Q: The target is a DUF1805 domain-containing protein, possibly a single domain of it, with this sequence: MVVYVSLSIIVVKLIKQEGKKFFGIKVDLGNAPLLIIKGESGYVMCGYLNINVAEKLGDIAAMVRGVKTIDEILDKEIYAVTSKAKELGIREGMKVHEILKLL

The starting binder is a nanobody, numbered sequentially along its chain: QVQLQESGGGLVQPGGSLRLSCAASGSLSSFSSVGWYRQAPGKQRELVAAINSKGGTFYADSVKGRFTISRDNAKNTVYLQMNSLKPEDTAVYYCTAYSAYDGQDYWGQGTQVTVSS

Structure prediction before any mutation:
């Protein structure tokens, strides 16, 4: 068994916005990265995660696509949302940076 | 059942203005968000503008500075003021609202906006 740990495989980035803290997480999976921005109550996911599972779990979640870095997520349009995210006013077509404060 | 009825669409020249209205059959304040999406032929439906229950507004980049969303809770009506209209704004505009009470999106039937000489 070989254990590999490096900054290039897993990156955690602190994002501060409007007095709140968010954690961007990138995991290098080889062909594309797994990307999340986690807030206190909810998160933004990439296409590797399953929005329908998040819906069944009752998560506050929004999905983006076509991102390769944590910073790219902030300017992306949300293309799918859970019903719990909609309760906070999050909708498809909004930019991630506009809704982070609701997470 | 909540119903949404759009009005105010039509044919307008480039550079002109229109004001869309969306009347709700129930209390507008009971929705977590209300807004407008549009769909042009052969294109995906896209967000135009939205307003949440706390008055926060959201706009597509393509309409910022030209369109203004507002609401009048006493009249149960949401407005979209569209200024400096361009041919690219030609689409069917749909009013939408999300109710946390029943977990449903409600959609109007749409109103056509055509910007053409």
């Amino acid at each position: 068994m070989v254990v590999y740990v490096s900054l290039s495989i897993i990156v955690v980035k602190l994002i501060k916005q409007e007095g709140k803290k968010f954690f961007g997480i990138k995991v290098d999976l080889g062909n594309a990265p797994l990307l999340i921005i986690k807030g206190e109550s909810g998160y933004v996911m990439c296409g590797y995660l399953n929005i329908n599972v998040a819906e069944k779990l009752g998560d506050i979640a929004a999905m983006v696509r076509g991102v390769k870095t944590i910073d790219e997520i902030l300017d992306k349009e949300i293309y799918a949302v859970t019903s719990k995210a909609k309760e906070l006013g999050i909708r498809e077509g909004m930019k991630v940076h506009e809704i982070l404060k609701l997470l | 059942q909540v119903q949404l009825q759009e009005s105010g669409g039509g044919l307008v020249q480039p550079g002109g203005s229109l004001r869309l209205s969306c009347a709700a059959s129930g209390s507008l304040s009971s929705f977590s968000s209300v807004g407008w999406y549009r769909q042009a032929p052969g294109k995906q439906r896209e967000l135009v503008a939205a307003i949440n229950s706390k008055g926060g507004t959201f706009y597509a980049d393509s309409v910022k500075g030209r369109f203004t969303i507002s609401r009048d809770n006493a009249k149960n009506t949401v407005y979209l003021q569209m200024n400096s209209l361009k041919p690219e704004d030609t689409a069917v505009y749909y009013c939408t609202a999300y109710s946390a009470y029943d977990g449903q999106d409600y959609w109007g039937q749409g109103t056509q906006v055509t910007v053409s000489s």

Where does it sit?

A: On a patch of helix and loop where the target's Met94 lies among charged residues, including Lys86, Glu87, Arg91, Lys95 and Glu98. All three of the nanobody's CDR loops take part, along with some framework. Every structure and binding effect described here is computed rather than measured.

Q: What does p.Phe58Tyr + p.Tyr101Val do for the binder?

A: The calculation favors it, so this design becomes the parent sequence, the one later substitutions build on. In CDR2, Tyr58 keeps the ring against the target's Met94 and Glu98 and adds a hydrogen bond to the Lys95 backbone. Binder position 101, in CDR3, makes no lasting contact before or after. The new hydroxyl may be what helps, but neither substitution is tested alone.

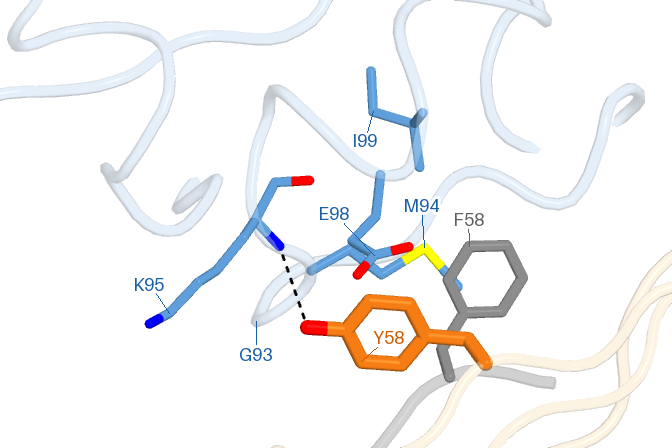
The p.Phe58Tyr substitution, with the old side chain gray, the new one orange and target residues including Met94, Lys95 and Glu98 blue. The close-ups each come from a single predicted structure, whose polar contacts are dashed; only those that persist from model to model count as bonds in the text.

Q: How about p.Tyr98Asn + p.Asp105Trp?

A: It is strongly disfavored. In the parent's CDR3, Tyr98 rests against the target's Lys86 and Asp105 forms a salt bridge with it. The design gives up both ring and charge, and has no reliable predicted pose.

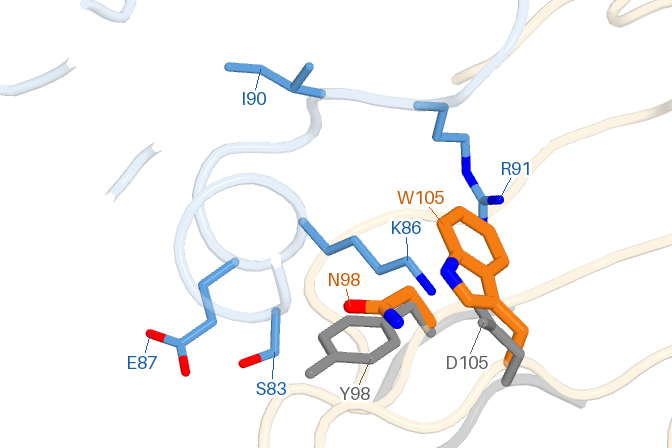
Overlaid on the parent's pose, p.Tyr98Asn + p.Asp105Trp near target Lys86, Glu87 and Arg91.

Q: And p.Asn52Ser + p.Tyr58Trp, both in CDR2?

A: The calculation heavily disfavors the pair and cannot place the binder with confidence. Asn52 only grazes the target's Leu88 and Gly89, whereas Tyr58 both packs and hydrogen-bonds. Bulkier tryptophan may fit poorly there, although serine could share the blame.

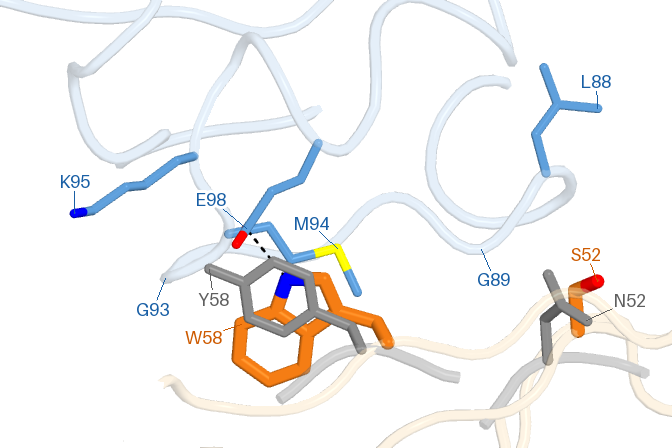
A view of p.Asn52Ser + p.Tyr58Trp with target Leu88, Gly89, Met94 and Glu98.

Q: What happens with p.Ser33Asp?

A: It is disfavored by a wide margin. Ser33, in CDR1, hydrogen-bonds to the target's Arg91 through both side chain and backbone. Aspartate might seem a natural partner for arginine, yet no dependable pose emerges. Charge pairing also needs suitable geometry, which may be lacking here.

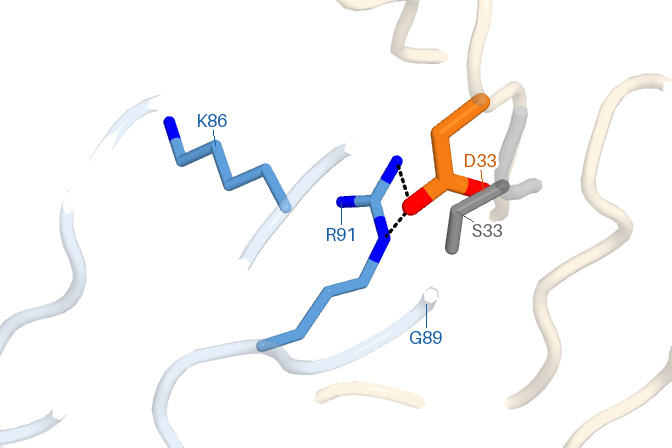
The p.Ser33Asp substitution beside target Lys86, Gly89 and Arg91.

Q: How does p.Ala50Leu + p.Tyr98Asp fare?

A: This design is strongly disfavored, and its placement is uncertain. Ala50, in CDR2, lightly touches the target's Arg91 and Met94, so leucine may lack room. Aspartate meanwhile replaces the ring lying on target Lys86 with a charge near Glu87. Either could be responsible.

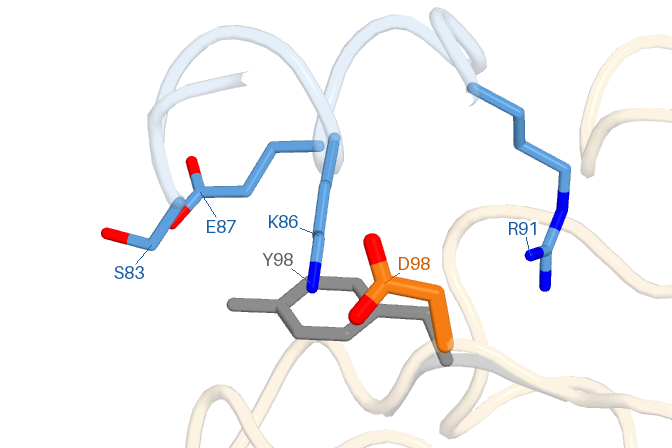
The p.Tyr98Asp substitution on the parent's pose, with target Lys86, Glu87 and Arg91.

Q: What about p.Ser32Thr + p.Asp105Val?

A: The calculation sharply disfavors it. Ser32, in CDR1, hydrogen-bonds to the target's Lys86 backbone and sits against Glu87. Threonine's extra methyl might disturb that fit, and valine cannot keep Asp105's salt bridge to Lys86, but there is no trustworthy pose to check.

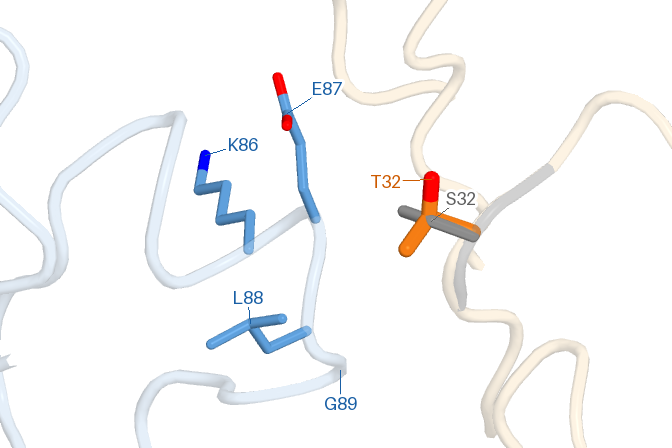
The p.Ser32Thr substitution superimposed on the parent's pose, near target Lys86 and Glu87.

Q: And p.Gly35Glu + p.Thr96Asp?

A: These are heavily disfavored, leaving no clear binding arrangement. Gly35 in CDR1 and Thr96 in CDR3 both skim the target's Arg91. Two acids near one arginine may repel each other or be costly to bury.

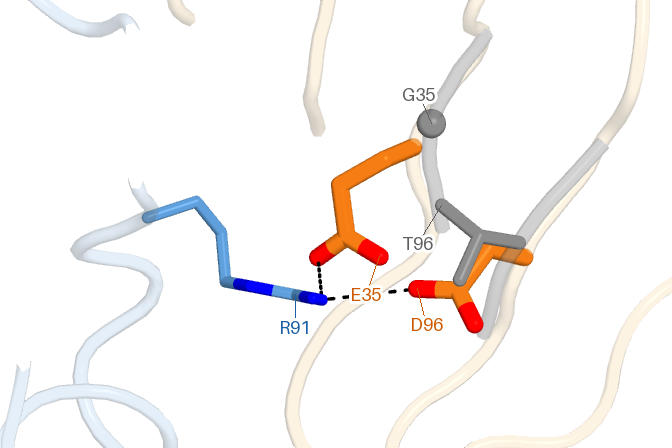
Both substitutions of p.Gly35Glu + p.Thr96Asp with target Arg91.

Q: What comes of p.Ser33Arg + p.Tyr98Ser?

A: A strongly disfavored design, with no convincing pose. Arginine puts a positive charge where Ser33 bonds to the target's Arg91, while serine removes the ring on Lys86. Repulsion is a plausible cause, though the two effects cannot be separated.

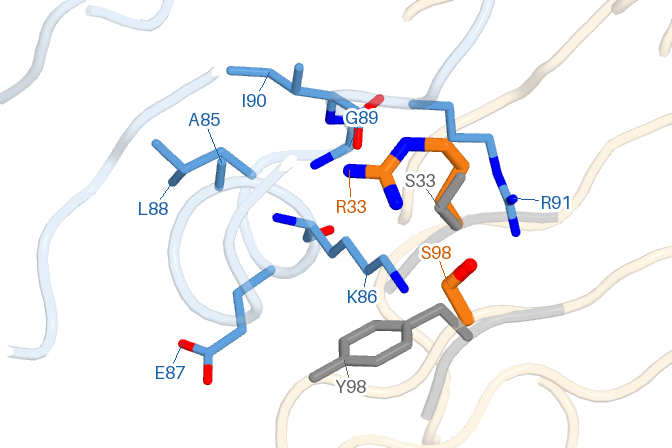
Laid onto the parent's pose, p.Ser33Arg + p.Tyr98Ser with target Lys86, Glu87 and Arg91.

Q: How about p.Tyr58Trp + p.Tyr98Glu?

A: The calculation disfavors this greatly and settles on no pose. The binder loses one tyrosine that contacts the target's Met94, Lys95 and Glu98, and another that contacts Lys86.

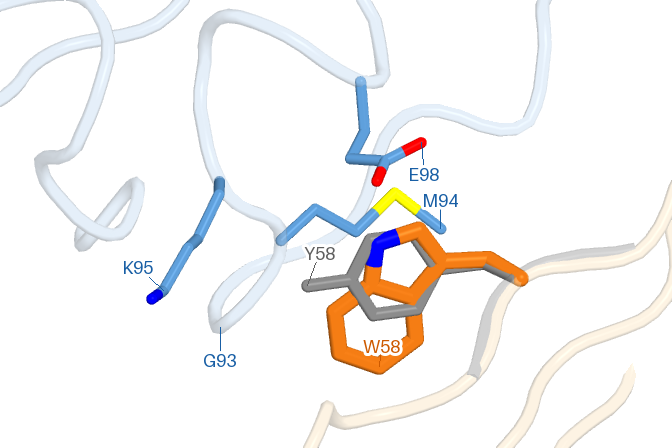
The p.Tyr58Trp substitution overlaid on the parent's pose, with target Met94, Lys95 and Glu98.

Q: And p.Tyr98Glu alone?

A: It too is strongly disfavored, so the previous result need not reflect the tryptophan. Replacing the ring on target Lys86 with glutamate is enough to leave the pose uncertain. An acid may be unwelcome so near the target's Glu87 and the binder's own Asp105.

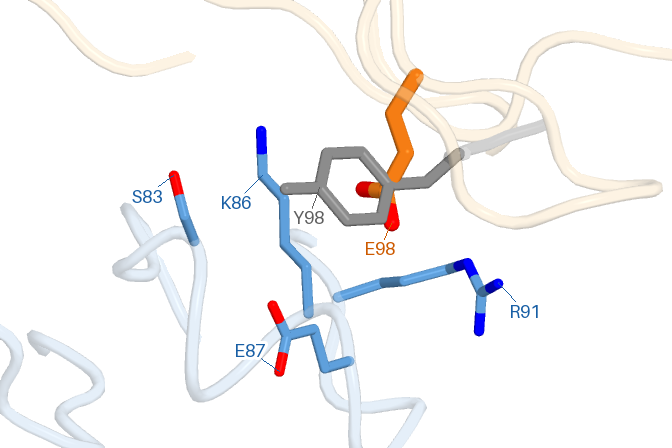
The p.Tyr98Glu substitution among target Ser83, Lys86, Glu87 and Arg91.

Q: What does p.Ser33Ile + p.Gly56Asp do?

A: It is favored and becomes the parent sequence. Ile33 trades serine's hydrogen bonds for packing against the target's Gly89, Arg91 and Met94; methionine and the hydrocarbon stem of arginine can both suit a nonpolar neighbor. In CDR2, Asp56 forms a salt bridge to target Lys101, where glycine has no stable contact. The binder's Tyr58 gains contact with target Ile99 but loses its bond to Lys95. Either substitution, or both, may supply the benefit.

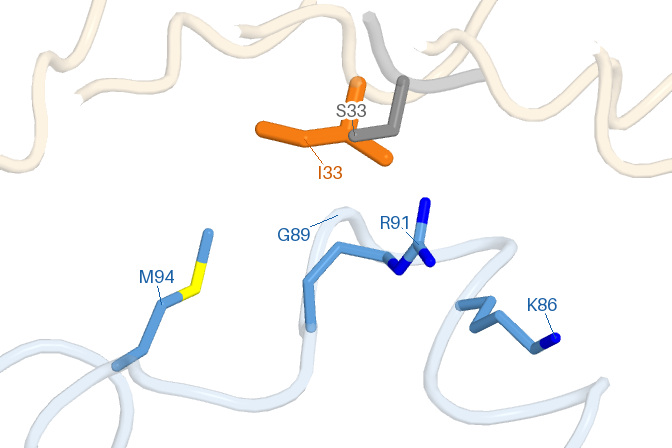
The p.Ser33Ile substitution with target Gly89, Arg91 and Met94.

Q: What about p.Ile33Gln?

A: The calculation disfavors it. Gln33 hydrogen-bonds to the target's Arg91 and Gly89 backbone but no longer touches Met94. Among other shifts, binder Asp56 loses its bridge to Lys101, and binder Asp61 comes close to the like-charged Glu98. The added hydrogen bonds apparently do not repay the lost nonpolar fit and charge pairing.

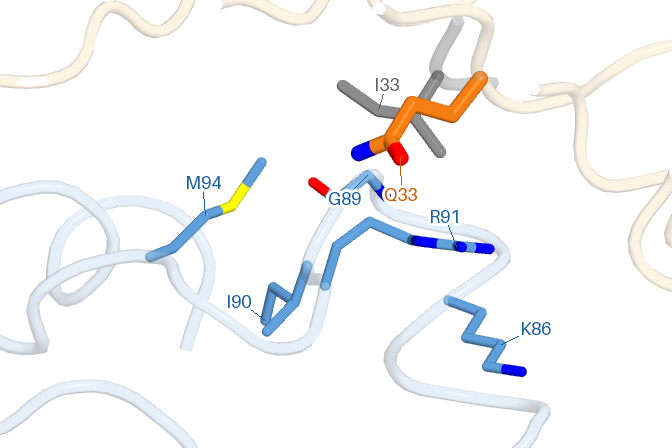
The p.Ile33Gln substitution alongside target Gly89, Arg91 and Met94.

Q: And p.Tyr58Thr?

A: It is disfavored by a large margin. Tyrosine spans the target's Met94, Glu98 and Ile99, while threonine reaches only Met94. Since this parent already lacks the Lys95 hydrogen bond, the result suggests that the ring's broad packing matters in itself.

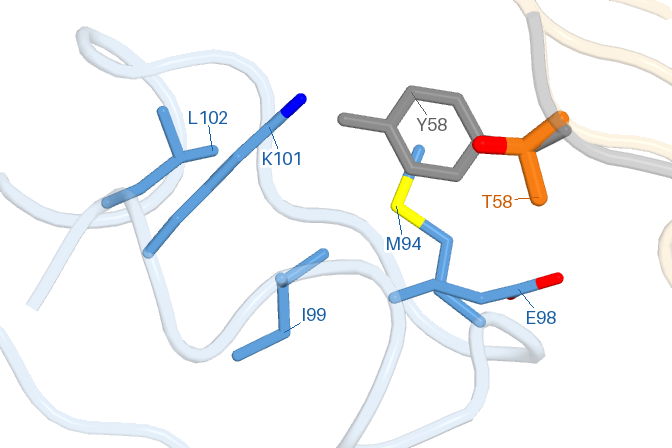
The p.Tyr58Thr substitution next to target Met94, Glu98 and Ile99.

Q: How does p.Tyr98Asp + p.Ala100Asn fare?

A: The calculation strongly disfavors it and finds no reliable placement. In CDR3, Tyr98 lies against the target's Lys86 and Glu87, and Ala100 against Glu87. The result fits a penalty for acid at binder position 98, though asparagine may contribute.

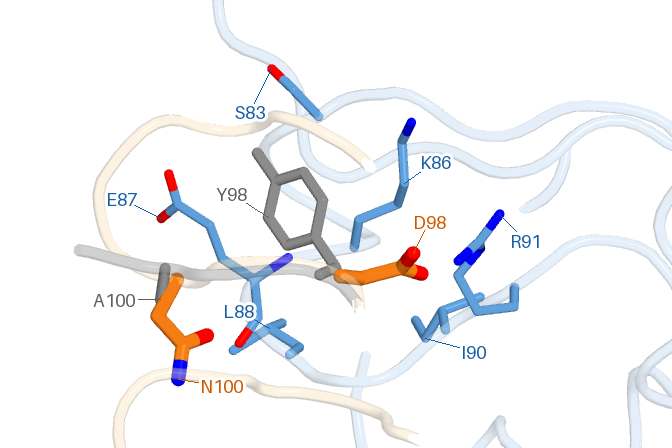
On the parent's pose, p.Tyr98Asp + p.Ala100Asn near target Lys86 and Glu87.

Q: What happens with p.Tyr98Ala?

A: This is favored, giving a new parent sequence. Alanine gives up the ring's packing and only brushes the target's Lys86 and Arg91. However, binder Thr96 gains a hydrogen bond to Arg91, and Asp105 now packs against Lys86. Binder Tyr58, Lys64 and Ala100 lose contacts with Ile99, Glu98 and Glu87, respectively. The ring is thus dispensable in this parent, perhaps because a small, nonpolar residue lets its neighbors settle closer.

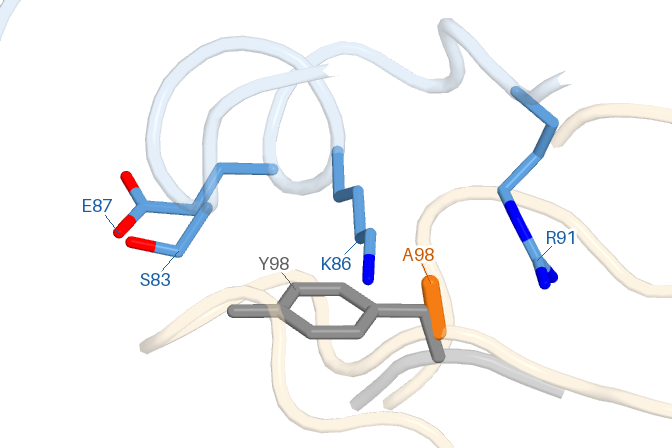
The p.Tyr98Ala substitution with target Lys86, Glu87 and Arg91.

Q: How about p.Val101Arg + p.Asp105Glu?

A: The calculation favors the pair, and both enter the parent sequence. Glu105 keeps the salt bridges to the target's Lys86 and Arg91, and its longer chain adds packing on Arg91, though it nears the like-charged Glu92. Binder Ser32 gains a hydrogen bond to the Gly89 backbone. Arg101, like valine, scarcely meets target Glu87, so the contacts point to glutamate without isolating it.

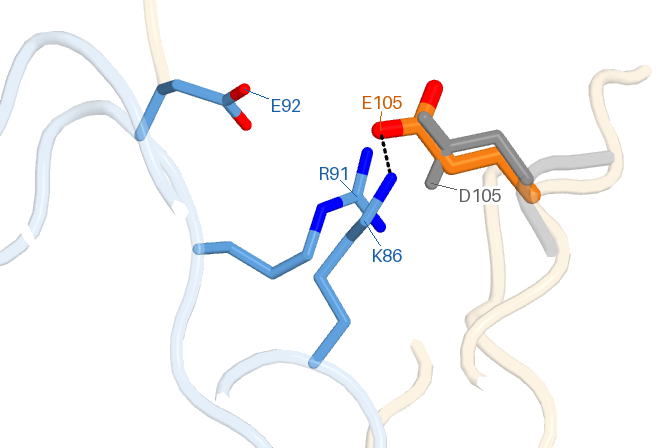
The p.Asp105Glu substitution beside target Lys86, Arg91 and Glu92.

Q: And p.Tyr58Met + p.Ala98Trp?

A: It is heavily disfavored, with no credible pose. Flexible methionine replaces a ring that, in this parent, covers the target's Met94, Glu98 and once more Ile99. Tryptophan may also crowd Lys86 and Arg91, which alanine only just reaches.

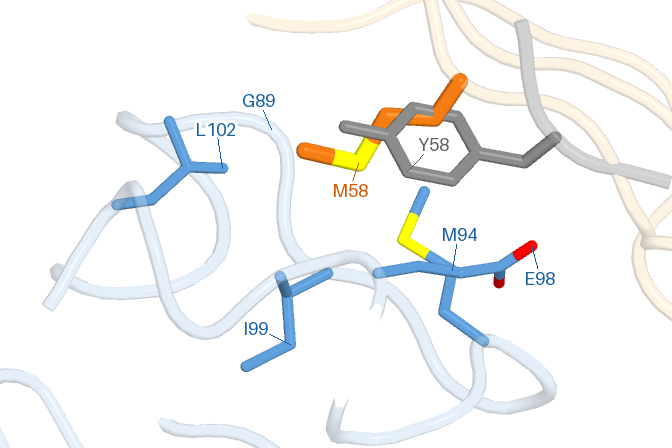
The p.Tyr58Met substitution with target Met94, Glu98 and Ile99.

Q: Which design is best overall?

A: The one carrying p.Ser33Ile + p.Gly56Asp + p.Phe58Tyr + p.Tyr98Ala + p.Tyr101Arg + p.Asp105Glu. It is strongly favored over the start, and its interface is confidently predicted. Its sequence is: QVQLQESGGGLVQPGGSLRLSCAASGSLSSFSIVGWYRQAPGKQRELVAAINSKGDTYYADSVKGRFTISRDNAKNTVYLQMNSLKPEDTAVYYCTAASARDGQEYWGQGTQVTVSS

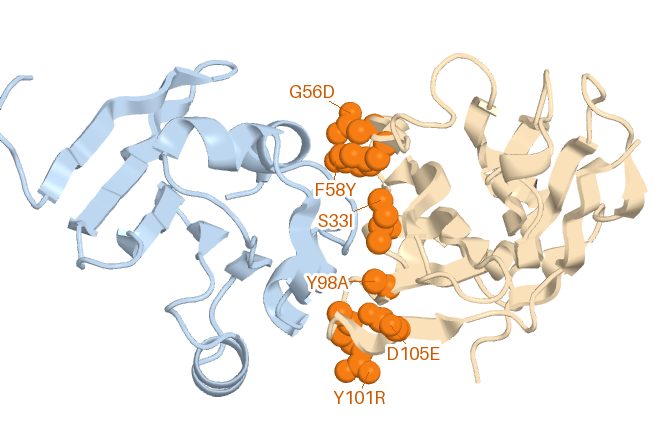
The whole final complex, with the target pale blue, the binder pale orange and side chains that differ from the start as orange spheres.

Q: So what does this target want from a binder?

A: The predictions favor packing around the target's Met94, from nonpolar Ile33, aromatic Tyr58 and framework Leu47. Around that, they favor binder acids that can reach the target's basic residues: Glu105 for Lys86 and Arg91, Asp56 for Lys101, and Asp61 for Lys95, though none is tested alone. Hydrogen bonds complete the modelled interface, from binder Ser32 and Tyr37 to the target's backbone and from Thr96 to Arg91. At binder position 98, small alanine is preferred to tyrosine.

Single substitutions argue against aspartate or glutamine at binder position 33, threonine at 58 and glutamate at 98. The evidence against added bulk at 50, 58 or 98, acids at 35 and 96, and losing the acid at 105 comes only from pairs. Despite the site's many positive charges, the predictions welcome an acid only at particular positions.